A glutamate projects from a helix of the anaerobic ribonucleoside-triphosphate reductase-activating protein of Fusobacterium, beside a patch of aliphatic side chains and the edge of a strand. This surface is the target of a nanobody. Nothing here has been made or assayed, so every structure and binding effect is a prediction.

Target sequence: MAYLNLASIRMCTESEGPGRRLAIWVQGCKKRCPGCCNPDMQEIRKNIIVDTSDLIELIQESMSINEIEGLSFIGGEPILQAEGLSEIAIWAHSVGLTVLLFSGYLYDELQILNNKSVNNLLANTDLLVDGIFIQEEYDTERDWIGSKNQKIHFLSDAYKLGIEYEKQEHQMEVLISEEDILINGWPY

Starting nanobody, numbered sequentially rather than by an antibody scheme: QVQLQESGGGLVQPGGSLRLSCAASGSISKIYVMGWYRQAPGKQREQVATITSEGNAAYADSVKGRFTISRDNAKNTVYLQMNSLKPEDTAVYYCNALAVTRGGILKKSWGQGTQVTVSS

The predicted pose of the binder on its target:
């Protein structure tokens, strides 16, 4: 049983990957990217402390209430908390949830690191979006991906190539069905 | 840190109604989910109804159409309206919450339980 230090939890969102997902933003990042989408989450400090078993219970409630298909690990830098997130990812796969991971580290960097917890997390990740956010390269074509330099890695067969380009359907649904969602669908 | 206080249980005839209340108090920063579970003698505790702060709810199949969960966010209180009660609804009903304390701990909390007895 591990603990996680989270900046925010969104029980259900369609803005942080394919379908309906529970999104977890971790607290803390070492990269300090200029123009970061989540500047509040860069500071390495205690925020919301949760053990993995209590977080799993929250995810189970969202599965029941919101019929989510997966989890998204975002925030500051999820790799800094790979032990706790890998426990969540292993459990998620056991109950049929997919896992999307955002990291400022490149996939090649993560593989060279050869860290046990990071390896376990990646082994239980279906989609990886790697690379730092670069505001001057803002991406208007791919859904839920911040900048053009970032690459999506399909680490399993859970999703097919091209799913990141299906944003037109999601935009129409959000505008029709929810009154305040555009502001709440993005961290900032 | 989070305290849950249930009320509204009691003895009722089949076909009758009860309304349970559960107030959350203490050092609370945010509540993600509140709800009701029940446990009959010799059985495992089961979900009855849960609700998010946004008002989205889930129900056990055995209570759909008869029970309604609702909440008052200003009072941090959830209600369970139980209609068309059956002897099979007899159980101890527990309130629970998944909430963040002002100390920054996200944790599941339980109430003491309230007895509901449906008997002719």
């Amino acid at each position: 049983m591990a603990y996680l230090n989270l900046a925010s939890i969104r029980m259900c969102t369609e803005s942080e990957g394919p379908g309906r997902r529970l999104a977890i933003w971790v607290q803390g990042c070492k990269k300090r990217c200029p123009g970061c989408c989540n500047p509040d989450m860069q500071e390495i400090r205690k925020n919301i402390i949760v053990d993995t078993s209590d977080l799993i219970e929250l995810i189970q409630e969202s599965m029941s209430i919101n019929e989510i298909e997966g989890l998204s690990f975002i925030g500051g830098e999820p790799i800094l908390q790979a032990e706790g997130l890998s426990e969540i990812a292993i459990w998620a796969h056991s109950v049929g949830l997919t896992v999307l991971l955002f990291s400022g580290y490149l996939y090649d960097e993560l593989q060279i690191l050869n860290n046990k917890s990071v390896n376990n997390l990646l082994a239980n990740t279906d989609l990886l979006v790697d690379g730092i956010f670069i505001q001057e390269e803002y991406d208007t074509e791919r859904d839920w991906i911040g900048s053009k330099n970032q690459k999506i890695h399909f680490l399993s067969d859970a999703y097919k190539l091209g799913i990141e380009y299906e944003k037109q359907e999601h935009q129409m649904e959000v505008l029709i069905s929810e009154e305040d969602i555009l502001i709440n669908g993005w961290p900032y | 840190q989070v305290q849950l206080q249930e009320s509204g249980g009691g003895l009722v005839q089949p076909g009758g109604s009860l309304r349970l209340s559960c107030a959350a108090s203490g050092s609370i920063s945010k509540i993600y989910v509140m709800g009701w579970y029940r446990q009959a003698p010799g059985k495992q505790r089961e979900q009855v109804a849960t609700i998010t702060s946004e008002g989205n709810a889930a129900y056990a199949d055995s209570v759909k159409g008869r029970f309604t969960i609702s909440r008052d966010n200003a009072k941090n209180t959830v209600y369970l309206q139980m209609n068309s009660l059956k002897p099979e609804d007899t159980a101890v009903y527990y309130c629970n919450a998944l909430a963040v304390t002002r100390g920054g701990i996200l944790k599941k909390s339980w109430g003491q339980g309230t007895q509901v007895t449906v008997s002719s």

The glutamate is Glu61, and it accepts hydrogen bonds from the nanobody's Tyr37 and Thr50. CDR1 covers the target's Ile9, Met11 and Leu58, while CDR2 rests on Ser64 and Ile65. CDR3 pairs its backbone with the target's Ile49 and forms a salt bridge from Lys108 to Glu57. Each design is compared with the parent sequence, meaning the best one so far.

Mutating tyrosine 32 to tryptophan in CDR1 is predicted to be severely damaging. Tyr32 lies against the target's Ile9, Met11 and Leu58, whereas the mutant cannot be placed on the target with confidence. The larger indole may not fit this hydrophobic patch.

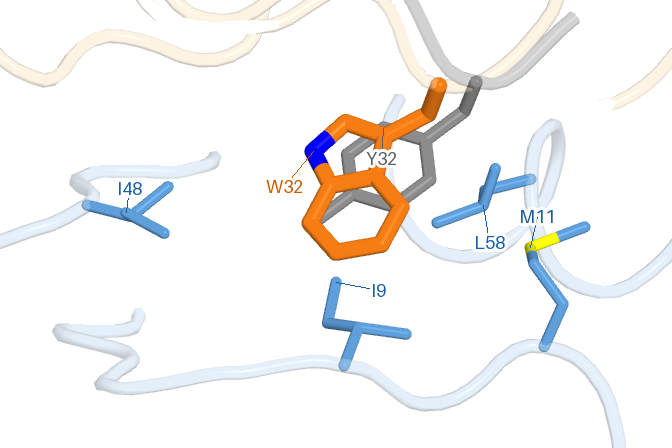
Tyrosine 32 to tryptophan near the target's Ile9, Met11, Ile48 and Leu58, with the old side chain gray, the new one orange and target residues blue. The close-ups each come from a single predicted structure, whose polar contacts are dashed; the text goes by what most predictions agree on, which may be fewer bonds.

Changing isoleucine 51 to lysine in CDR2 is disfavored by the calculation. Ile51 only grazes the target's Ile65, and lysine makes no consistent contact, although the nanobody's Asn56 gains a hydrogen bond to the target's Asn66. Position 51 usually faces into a nanobody's core, so a charge here may unsettle the loop.

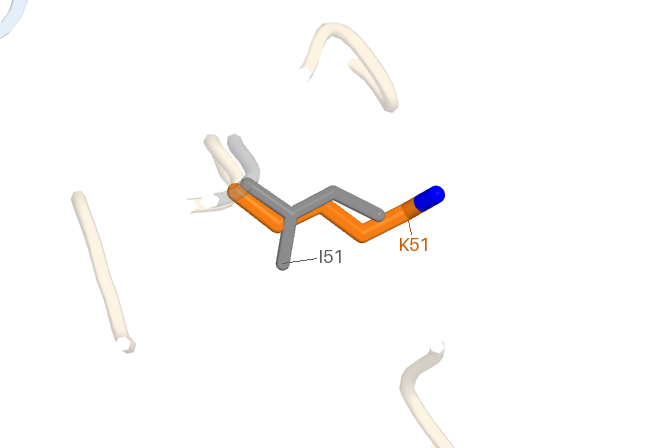
Isoleucine 51 to lysine, with no target residue near enough to be drawn.

With alanine 57 to arginine, also in CDR2, the design is predicted to bind worse. Either side chain merely brushes the target's Ile65, so the contacts do not explain the loss.

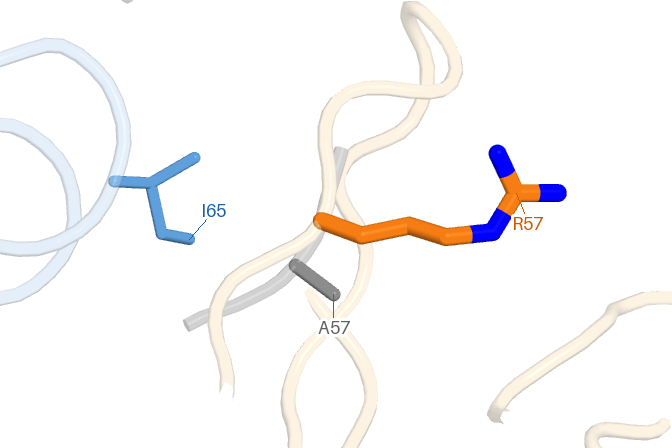
Alanine 57 to arginine beside the target's Ile65.

Tyrosine 32 to aspartate is predicted to be highly deleterious. As with tryptophan, no reliable binding mode emerges. A small carboxylate is a poor substitute for a ring against the target's Ile9, Met11 and Leu58, and together the two results suggest that this patch selects for both size and nonpolar surface.

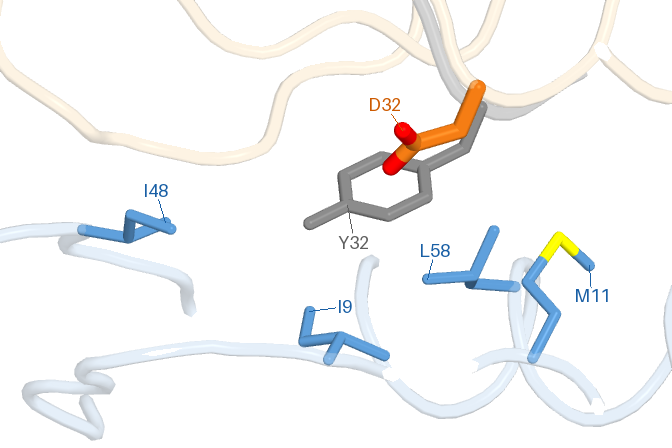
Tyrosine 32 to aspartate, overlaid on the parent pose, with the target's Ile9, Met11, Ile48 and Leu58.

The calculation strongly disfavors asparagine 56 to methionine. This CDR2 asparagine has only slight contact with the target's Ile65 and Asn66, yet replacing it leaves the nanobody's position uncertain. Asparagine often supports tight turns, so the cause could lie in loop shape rather than at the interface.

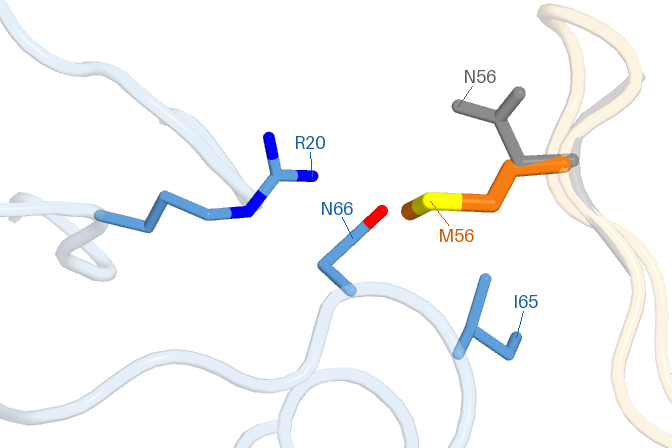
Asparagine 56 to methionine, overlaid on the parent pose, with the target's Arg20, Ile65 and Asn66.

Alanine 57 to tyrosine is predicted to be neutral. The ring, like the methyl group, hardly reaches the target's Ile65, and the parent sequence keeps its alanine. Bulk alone therefore seems unlikely to account for the arginine result.

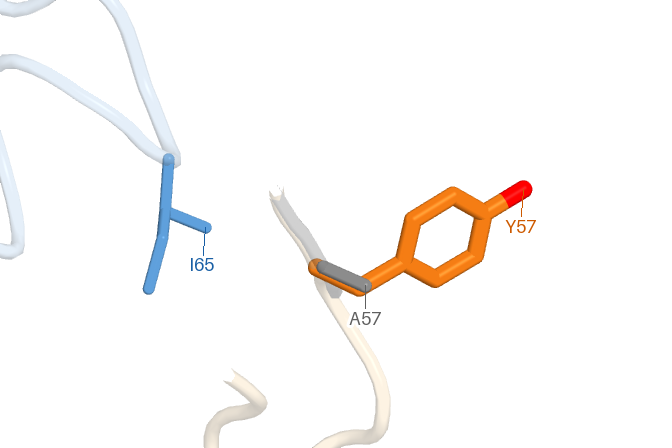
Alanine 57 to tyrosine beside the target's Ile65.

A design carrying isoleucine 51 to tryptophan is predicted to bind far worse. The marginal contact with the target's Ile65 disappears, and the surroundings shift. The nanobody's Glu54 now lies against the target's Met11 and hydrogen bonds to its backbone, and Asn56 bonds to the target's Asn66, but Thr50 no longer packs against Glu61. Taken with lysine, this suggests that Ile51 holds CDR2 in shape.

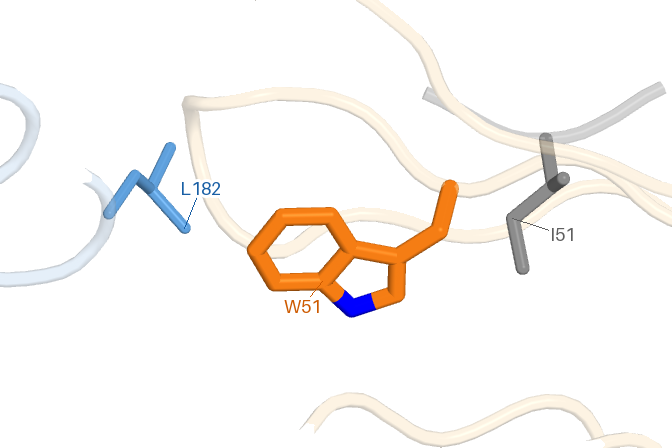
Isoleucine 51 to tryptophan, shown with the target's Leu182.

In CDR3, isoleucine 105 to aspartate is predicted to be very damaging. Ile105 leans on the target's Ile49, which aspartate scarcely touches. Further off, the nanobody's Thr50 loses both its hydrogen bond and its packing with Glu61, while Asn56 again finds the target's Asn66. Removing a hydrophobic contact at the strand edge may let the whole nanobody shift.

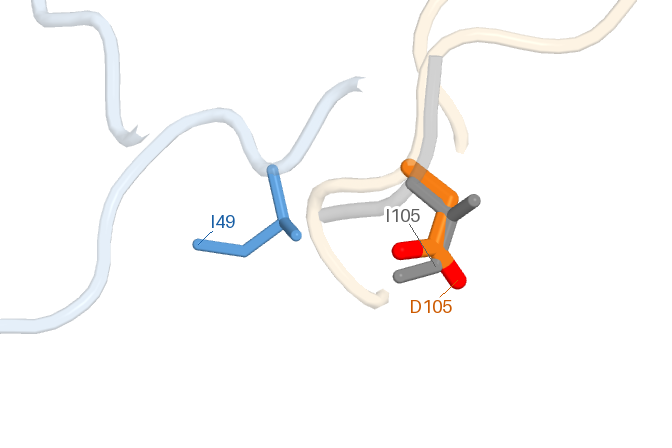
Isoleucine 105 to aspartate beside the target's Ile49.

Leucine 106 to phenylalanine is predicted to be advantageous. Leu106 makes a backbone hydrogen bond with the target's Ile49 and sits against Val50. Phenylalanine keeps both and also reaches Ile9, Asp54 and Leu58, so the ring appears to fill a largely hydrophobic space between strands and helix. This design becomes the parent sequence.

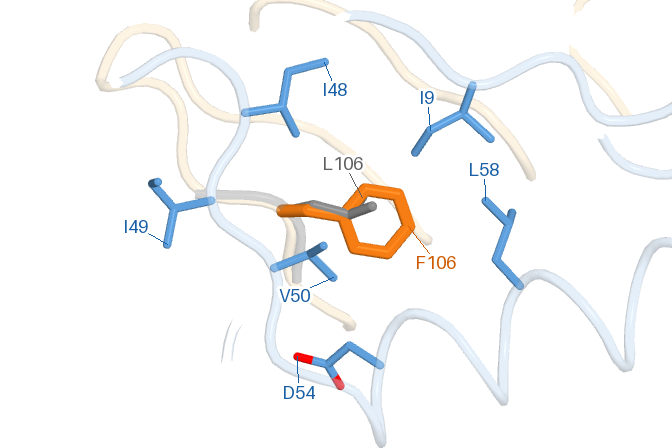
Leucine 106 to phenylalanine among the target's Ile9, Ile48, Ile49, Val50, Asp54 and Leu58.

Threonine 52 to aspartate, in CDR2, is favored by the calculation. In the current parent, Thr52 contacts the target's Met11 and Ile65. Aspartate retains only Ile65, but the nanobody's framework residue Gln47 gains a hydrogen bond to Glu61. Since a carboxylate is no natural partner for isoleucine, the benefit may come indirectly, from a better seating around the glutamate. Asp52 joins Phe106 in the parent sequence.

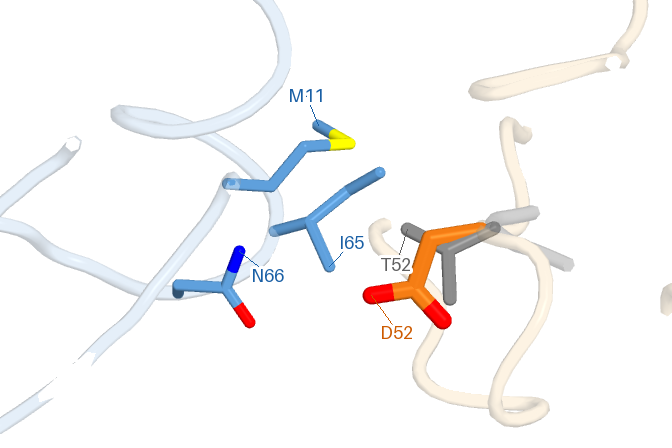
Threonine 52 to aspartate near the target's Met11, Ile65 and Asn66.

Threonine 50 to tyrosine is predicted to be strongly deleterious. Thr50 both lies against the target's Glu61 and donates a hydrogen bond to it, while the mutant yields no dependable model of the complex. Tyrosine also has a hydroxyl, but carries it much further out on a ring that probably crowds the helix.

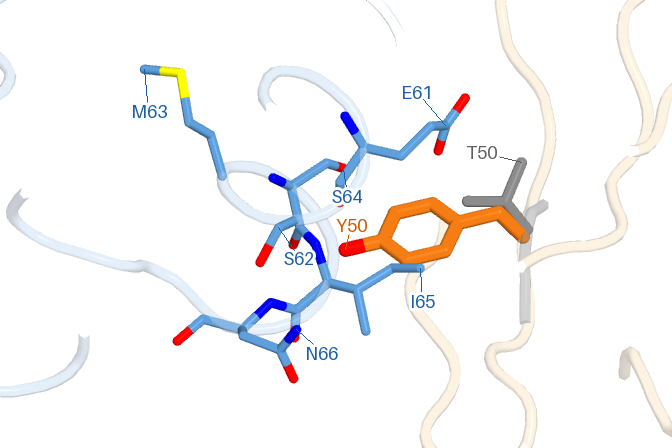
Threonine 50 to tyrosine, overlaid on the parent pose, with the target's Glu61 through Asn66.

Lysine 107 to arginine in CDR3 is predicted to be tolerated, with no clear gain or loss. Both side chains only skim the target's Asp54, and neither forms a salt bridge with it. The lysine stays.

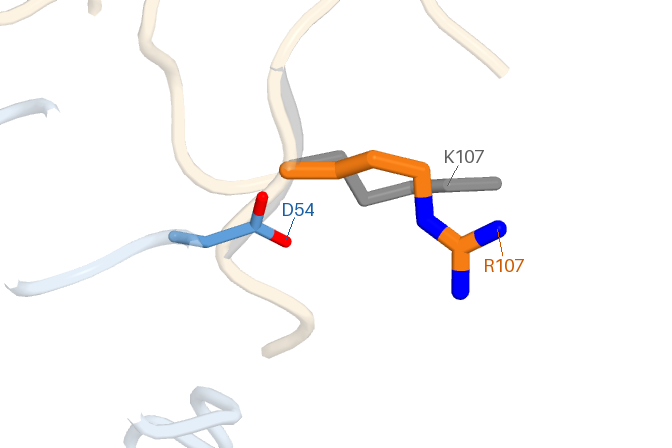
Lysine 107 to arginine beside the target's Asp54.

Reverting phenylalanine 106 to leucine gives a design that is predicted to bind worse. The backbone bond to the target's Ile49 and the contact with Val50 survive, but packing against Ile9, Asp54 and Leu58 is lost. The ring's predicted advantage thus holds with Asp52 present too.

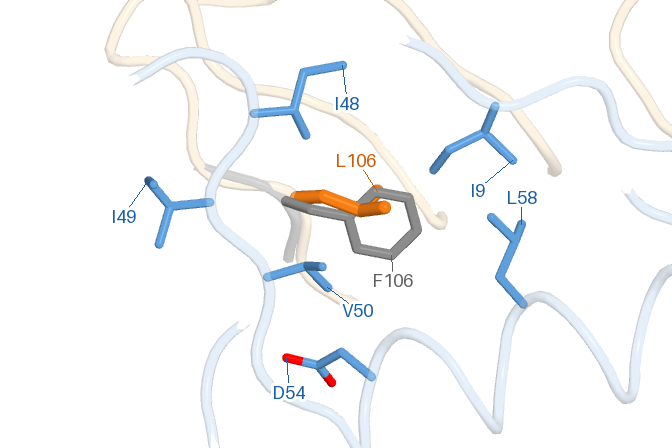
Phenylalanine 106 to leucine among the target's Ile9, Ile48, Ile49, Val50, Asp54 and Leu58.

Phenylalanine 106 to tyrosine is heavily disfavored by the calculation. Tyrosine keeps the backbone bond and still meets the target's Val50, Asp54 and Leu58, but loses Ile9. Elsewhere, the nanobody's Gln47 gives up its hydrogen bond to Glu61, Ile105 its packing on Ile49, and Lys108 its packing on Glu57. The pocket probably has neither room nor a polar partner for the hydroxyl, and the strain spreads.

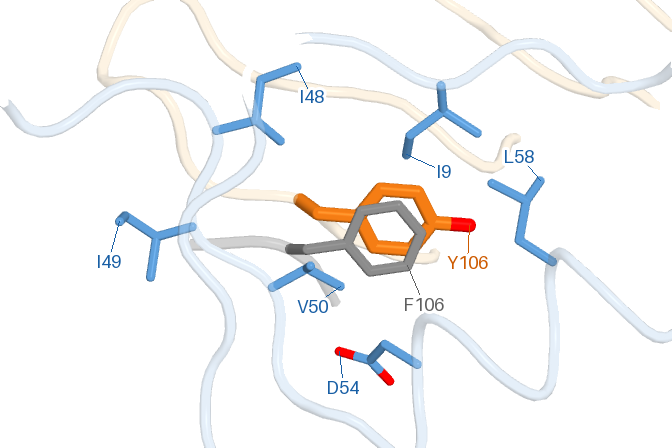
Phenylalanine 106 to tyrosine among the target's Ile9, Ile48, Ile49, Val50, Asp54 and Leu58.

The mutation of lysine 108 to arginine is predicted to be neutral. Lys108 lies along the target's Glu57 and pairs with its charge. Arginine forms salt bridges with both Glu57 and Glu61, but the packing on Glu57 is lost, as is the bond from the nanobody's Gln47 to Glu61. These changes plausibly cancel, and the lysine is retained.

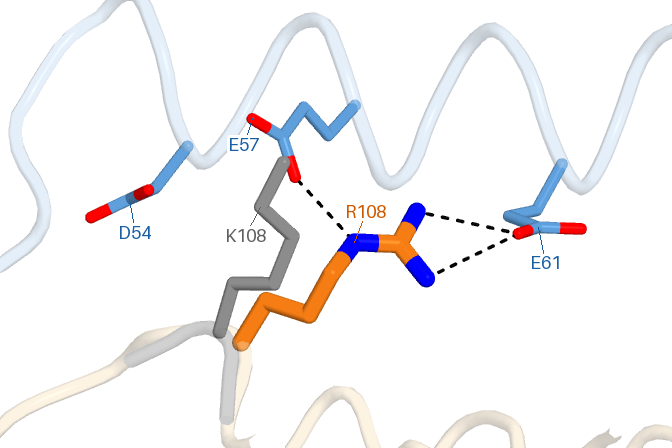
Lysine 108 to arginine near the target's Asp54, Glu57 and Glu61.

The best design overall combines leucine 106 to phenylalanine with threonine 52 to aspartate. It is predicted to bind far better than the starting nanobody, and its interface is modelled with confidence.

Final sequence: QVQLQESGGGLVQPGGSLRLSCAASGSISKIYVMGWYRQAPGKQREQVATIDSEGNAAYADSVKGRFTISRDNAKNTVYLQMNSLKPEDTAVYYCNALAVTRGGIFKKSWGQGTQVTVSS

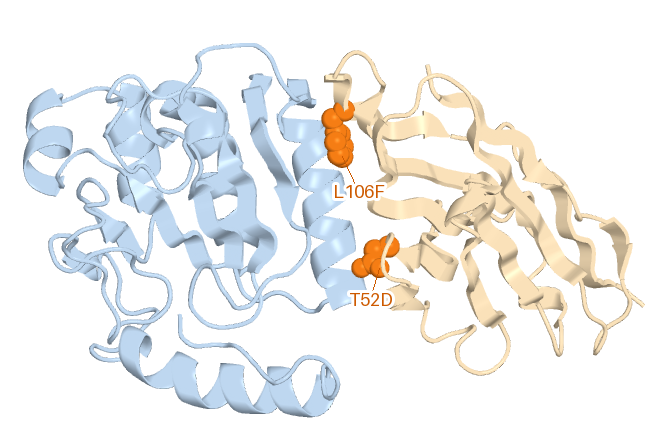
The final complex, with the target pale blue, the nanobody pale orange and the mutated side chains as orange spheres.

For this target, the predictions favor a binder that surrounds Glu61 with hydrogen bond donors, here Tyr37, Gln47 and a compact Thr50, and offers Glu57 either lysine or arginine from position 108. The hydrophobic patch around Ile9, Met11 and Leu58 is best served by tyrosine at 32 and phenylalanine at 106, with Val33 and Leu98 alongside. At the target's Ile49, the models keep backbone pairing through Gly104 and Phe106 and prefer nonpolar Ile105 to a charge. Next to Ile65, they favor aspartate over threonine at 52.

The calculations argue against tryptophan or aspartate at 32, a bulky ring at 50, a hydroxyl on the ring at 106, and arginine at 57. They also favor leaving the binder's Ile51 and Asn56 alone: these residues make little contact with the target, yet every replacement tried is predicted to weaken binding.